A nanobody against a Flavobacterium GLPGLI family protein

The surface this nanobody covers on its target, a GLPGLI family protein from Flavobacterium, is built from strands bearing aromatic, aliphatic and charged side chains, along with neighboring helices and loops. Every structure and binding outcome here is computed rather than measured.

Target sequence: MKKIFNILIVLMLFFYEKGYSQQLVQNINEIHRLKDYEGLFVNKPLKDLLKEIKPQIKTVIGFNDYPGFFNFRFTTLEQQRLRQGSVQDRVSLYVTIKEQFNWNWEERPKGKEVIWTNEDVVKYGNLTVVKIEVVTKK

Starting nanobody: QVQLVESGGGLVQAGDSLRLSCAASGRLIGIDYLGWFRQAPGKERERVASIELATRETDYADSVKGRFTISRDNAKRTLYLQMNTLKPEDTAVYYCAAATLDRWSYWGQGTQVTVSS

Numbering is sequential along each chain and follows no antibody scheme. At the start, the binder's CDR1 loop meets target strand residues F69, R73, Y94, T96 and E133. CDR2 reaches target I61, R81, W105 and E106, while CDR3 lies against target R73, Q80, R83 and R90. Each variant is made from, and compared with, the best design so far, called the working design.

With E57Q and R103D, the binder is predicted to hold the target more tightly. In CDR2, glutamine replaces a salt bridge to target R81 with a hydrogen bond. In CDR3, position 103 only grazes target R83 either way. Reversing its charge may suit that basic neighborhood, but neither edit is tested alone. Both enter the working design.

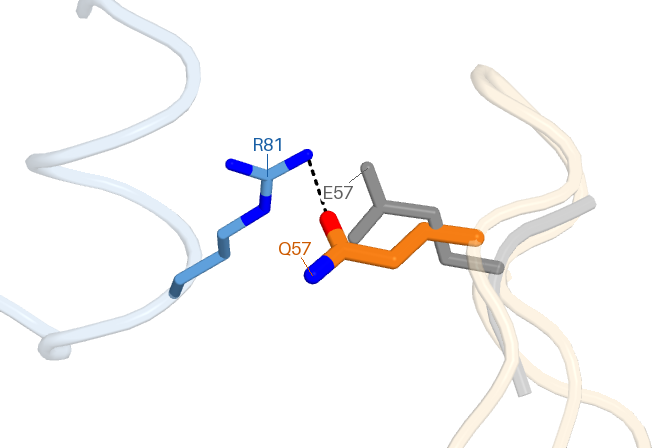
E57Q beside target R81, with the old side chain gray, the new one orange and target residues blue. The close-ups each come from a single predicted structure, whose polar contacts are dashed; the text counts only contacts that most of the models share.

The L28S and T55L variant is computed to be detrimental. In CDR1, serine gains hydrogen bonds to target D65 and rests against F69. In CDR2, leucine keeps threonine's contact with target L77 but loses W105. Binder E52 also loses its salt bridge to target R81, and binder L101 its backbone hydrogen bond to target R83, losses that may outweigh the gains.

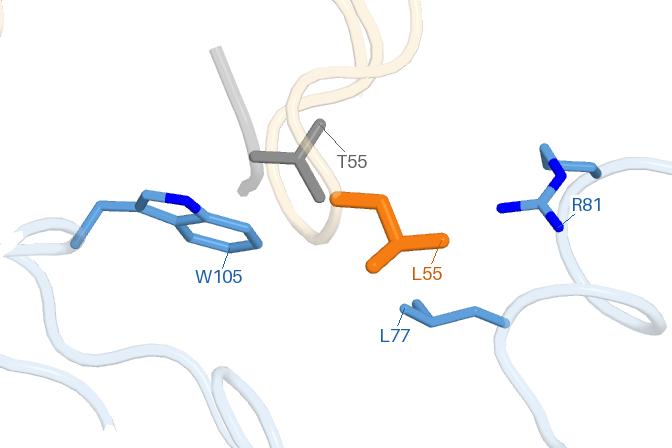
T55L with target L77, R81 and W105.

Relative to the working design, R27P with L101H is expected to bind worse. Proline in CDR1 cannot reproduce arginine's hydrogen bond to target T96 or its salt bridge to E133. Histidine in CDR3 keeps target K137 but gives up R73 and the backbone bond to R83. Either edit could be responsible.

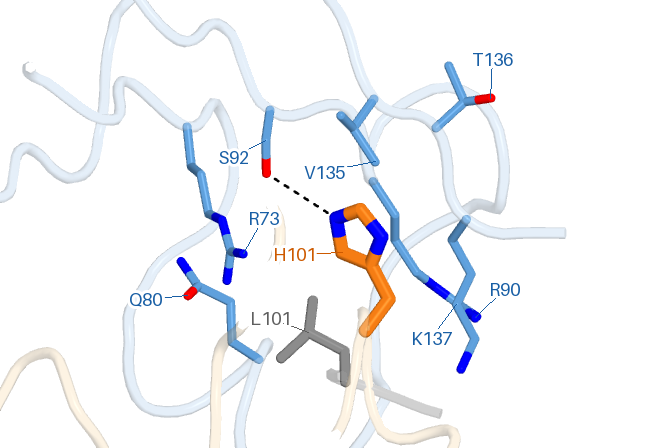
L101H near target R73, R90 and K137.

For T55R and L101F together, predicted binding worsens. Arginine still touches target L77 and W105, but brings a positive charge close to target R81, whose hydrogen bond with binder Q57 disappears. Phenylalanine keeps target K137 and trades R73 and R83 for R90. Repulsion and the altered CDR3 contacts may both contribute.

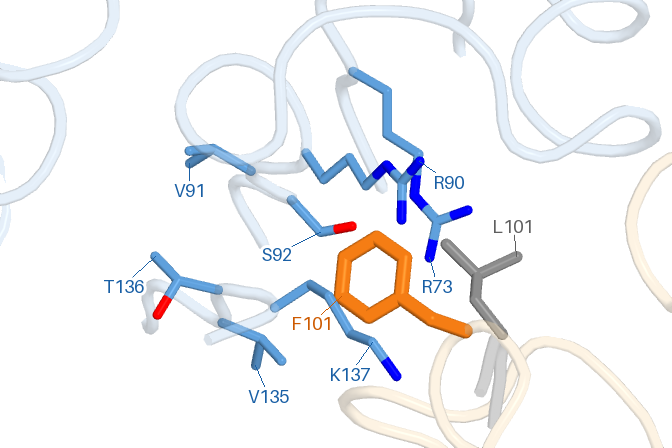
L101F near target R73, R90 and K137.

Carrying Y33E and A54L, the binder is expected to attach less firmly. Tyrosine in CDR1 only brushes target R81, and glutamate finds no lasting partner. Leucine in CDR2 adds target R73 to alanine's contact with I61, but binder E52 and Q57 lose their bonds to target R81, and binder T55 shifts from target W105 to R81. The extra bulk may displace the loop.

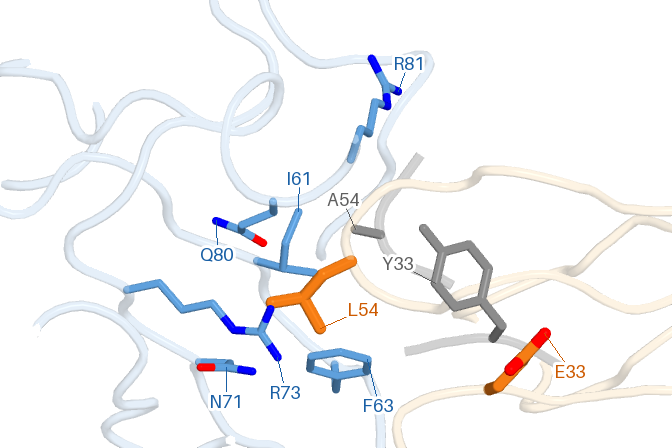
A54L and Y33E with target I61, R73 and R81.

The prediction for Y33T with A54P is that binding weakens greatly. The binder can no longer be placed reliably, so there are no new contacts to read. Proline restricts the backbone and might distort CDR2 where alanine meets target I61.

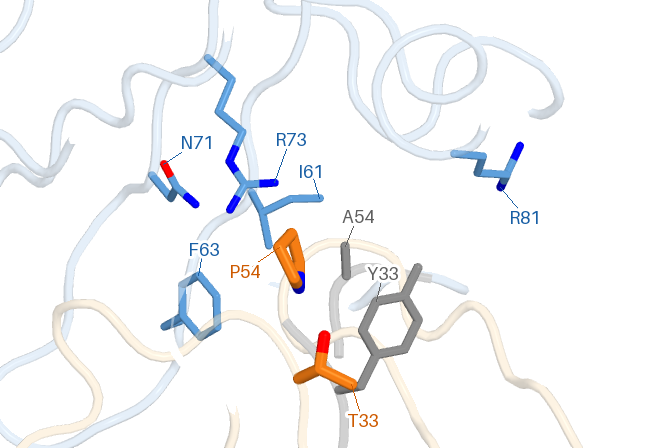
A54P and Y33T with target I61, F63 and R81.

With D32Y and A54I, the modelled binder appears to bind less tightly. Tyrosine in CDR1 lies against target R73 and hydrogen bonds to S92, but forfeits aspartate's salt bridge to R73. Isoleucine reaches beyond target I61 to T59, R73 and L77, while binder E52 loses its bridge to target R81 and binder T55 leaves target W105. Added packing seems a poor exchange for these charge pairs.

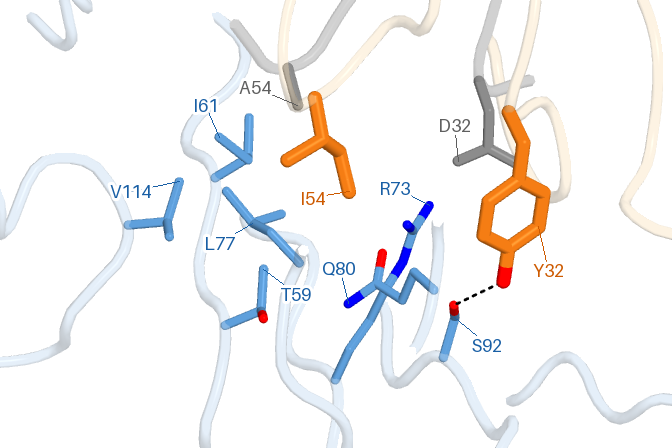
A54I and D32Y with target I61, R73, L77 and S92.

For the L101M and D102G variant, the computed verdict is unfavorable. Methionine keeps target K137 and swaps R73 for R90, and both CDR3 positions lose their backbone hydrogen bonds to target R83. Glycine, now without a stable contact, may leave the loop too flexible.

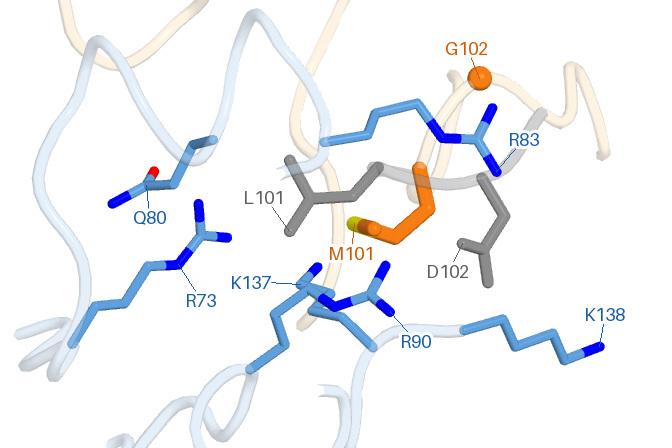
L101M and D102G with target R73, R83, R90 and K137.

Compared with the working design, L28S with R56G is predicted to bind better. Where leucine only skims target D65 and F69, serine fits against F63 and F69 and hydrogen bonds to D65 through both side chain and backbone. Glycine in CDR2 gives up a salt bridge to target E106, and binder T55 loosens from target W105. Serine's bonds plausibly help, but it also appeared in a losing pair, so the accompanying edit matters. Both edits are kept.

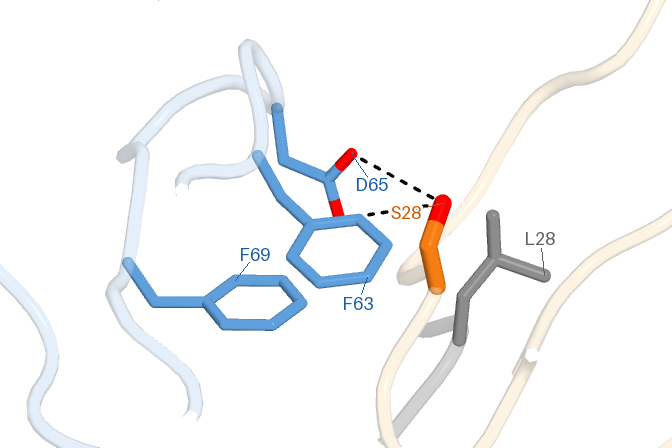
L28S with target F63, D65 and F69.

When L53I and T55L are made together, predicted binding improves. In CDR2, isoleucine settles against target F63, which leucine hardly reached. Leucine at 55 turns threonine's glancing contacts into packing against target L77, W105, E113 and V114, a largely nonpolar patch. T55L lost earlier in another setting, so perhaps binder I53 or G56 lets it sit differently. Both edits join the working design.

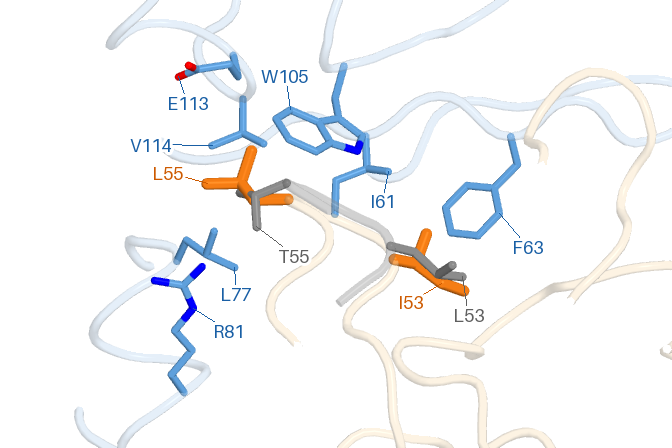
T55L and L53I with target F63, L77, W105, E113 and V114.

Bearing S28Y and T100S, the binder is predicted to attach less firmly. Tyrosine retains target F63 but loses F69 and the hydrogen bonds to D65. In CDR3, serine bonds to target K137 where threonine had no regular partner, apparently too little to compensate.

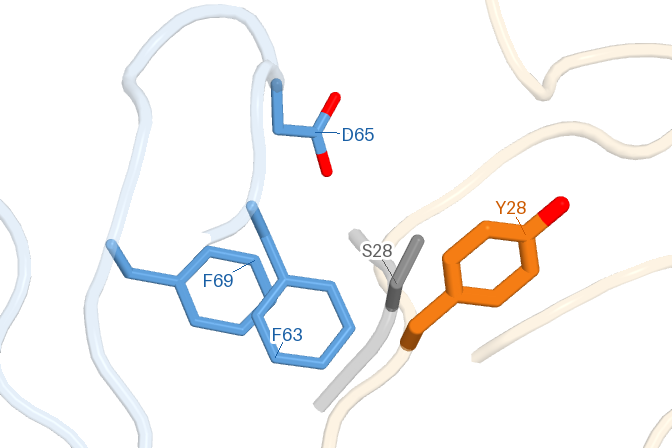
S28Y with target F63, D65 and F69.

The expectation for I31W with G56V is weaker binding. Tryptophan in CDR1 makes as little contact with target F63 as isoleucine did, while valine gains packing against target W105. The cost may lie nearby: binder R27 loses its hydrogen bond to target T96, and binder S28 loses target F63 and its backbone bond to D65, although binder D103 gains a salt bridge to target K137.

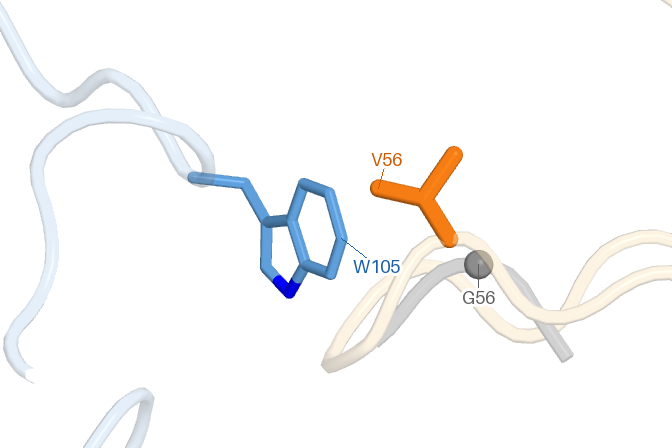
G56V beside target W105.

With D32A and L55Y, the binder is predicted to bind far less tightly. No trustworthy arrangement of the complex emerges, so any explanation is tentative. Alanine cannot form a salt bridge with target R73, and tyrosine may be too large for leucine's place by target L77 and W105.

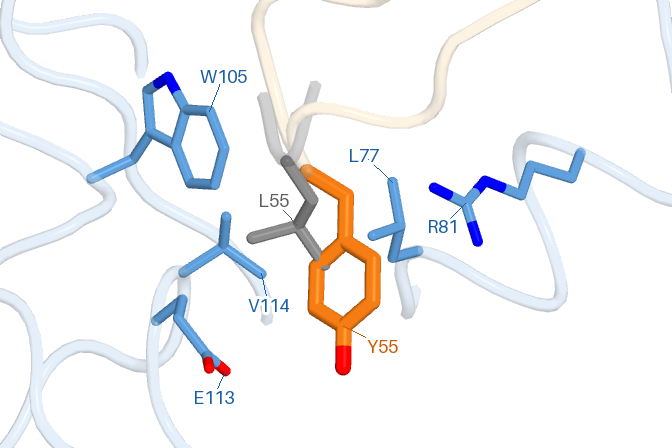
L55Y with target L77, W105, E113 and V114.

The G30L and D32Q variant is computed to be severely detrimental, and its position on the target is uncertain. Leucine adds bulk where glycine's backbone hydrogen bonds to target Y94, and glutamine removes the charge facing target R73. Either could unseat CDR1.

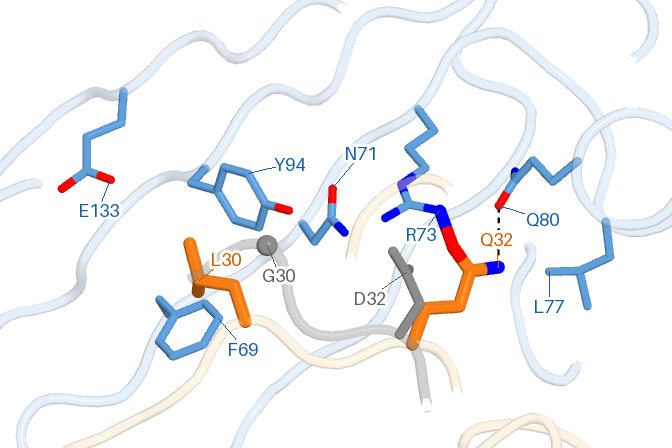
D32Q and G30L with target N71, R73 and Y94.

Relative to the working design, I29Y with D32E is expected to bind worse. Tyrosine in CDR1 keeps target F69, Y94 and E133 and adds a hydrogen bond to T96, while glutamate preserves the bridge to target R73. These contacts do not explain the decline. One possible cost is that binder R27 leaves target E133 for D65 and the backbone of P67.

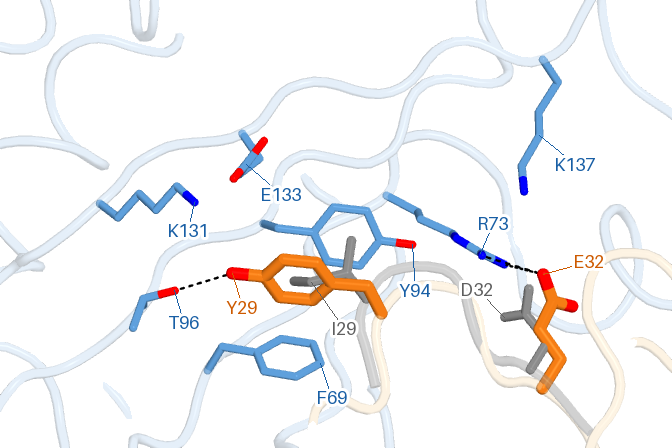
I29Y and D32E with target F69, R73, Y94, T96 and E133.

For S28F and L55V together, modelled binding worsens. Phenylalanine touches only target F63, losing F69 and the bonds to D65, as tyrosine did. The shorter valine holds target L77 and W105 but falls short of E113 and V114.

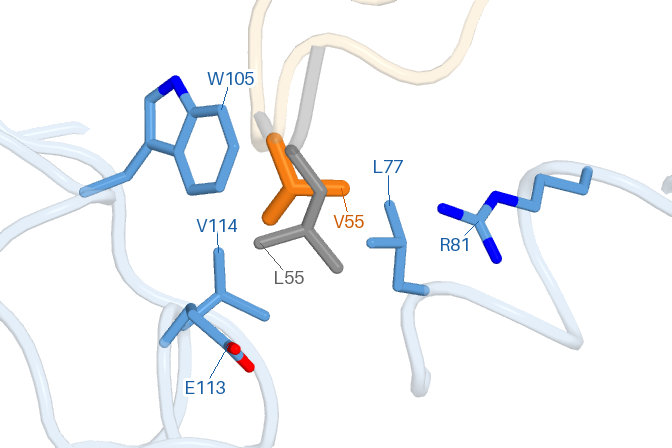
L55V with target L77, W105, E113 and V114.

Carrying I29V and G30L, the binder is expected to attach far less firmly. Valine keeps target Y94 but loses F69 and E133. Leucine retains the backbone bond to target Y94 and leans against that residue, yet binder S28 loses target F69 and its backbone bond to D65, and binder L55 loses target V114. Both variants containing G30L fare very poorly, suggesting little room here, though neither isolates it.

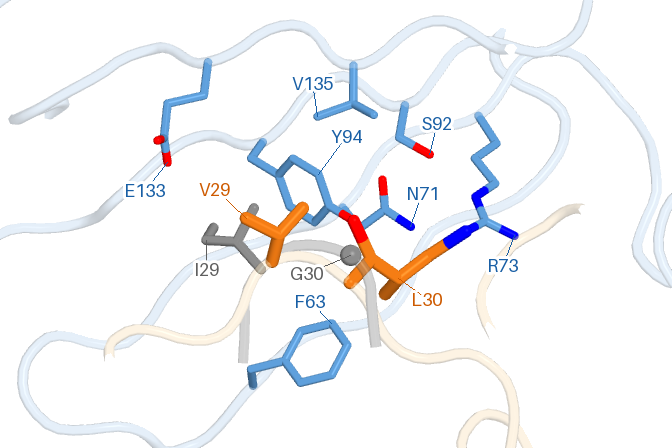
I29V and G30L with target F63, Y94 and E133.

The best design overall carries L28S, L53I, T55L, R56G, E57Q and R103D. It is predicted to bind far better than the starting nanobody, with a confidently modelled interface.

Final sequence: QVQLVESGGGLVQAGDSLRLSCAASGRSIGIDYLGWFRQAPGKERERVASIEIALGQTDYADSVKGRFTISRDNAKRTLYLQMNTLKPEDTAVYYCAAATLDDWSYWGQGTQVTVSS

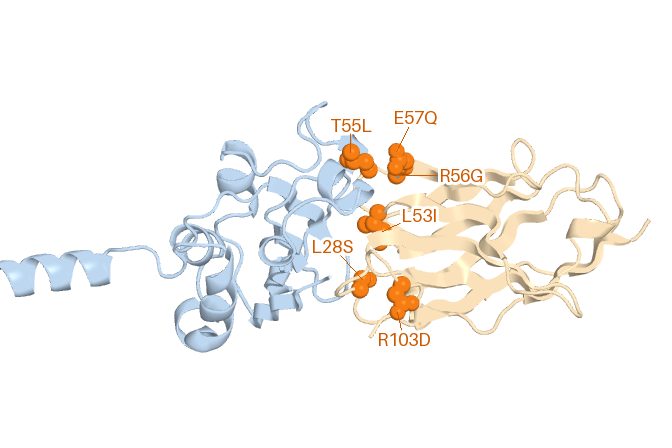
The whole final complex, with the target pale blue, the binder pale orange and side chains that differ from the start as orange spheres.

Against this target, the predictions favor a closely fitted CDR1. Binder R27 pairs with target E133 and T96, a small polar serine at 28 bonds to target D65, and isoleucine at 29 covers target F69 and Y94. Glycine at 30 offers its backbone to target Y94, and aspartate at 32 meets target R73.

In CDR2 they favor glutamate at 52 for target R81, followed by nonpolar side chains of the appropriate size: isoleucine at 53 for target F63, alanine at 54 for target I61, and leucine at 55, beside glycine at 56, for the target patch around L77 and W105. Binder L101 and D102 hold CDR3 against target K137 and R83, and the binder's framework R77 pairs with target D65.

Because every edit came in a pair, the cautions are inferences. The predictions argue against aromatic rings at binder position 28, added bulk at 30 or 54, loss of the negative charge at 32, a positive charge at 55, and new contacts gained at the expense of a loop's existing fit.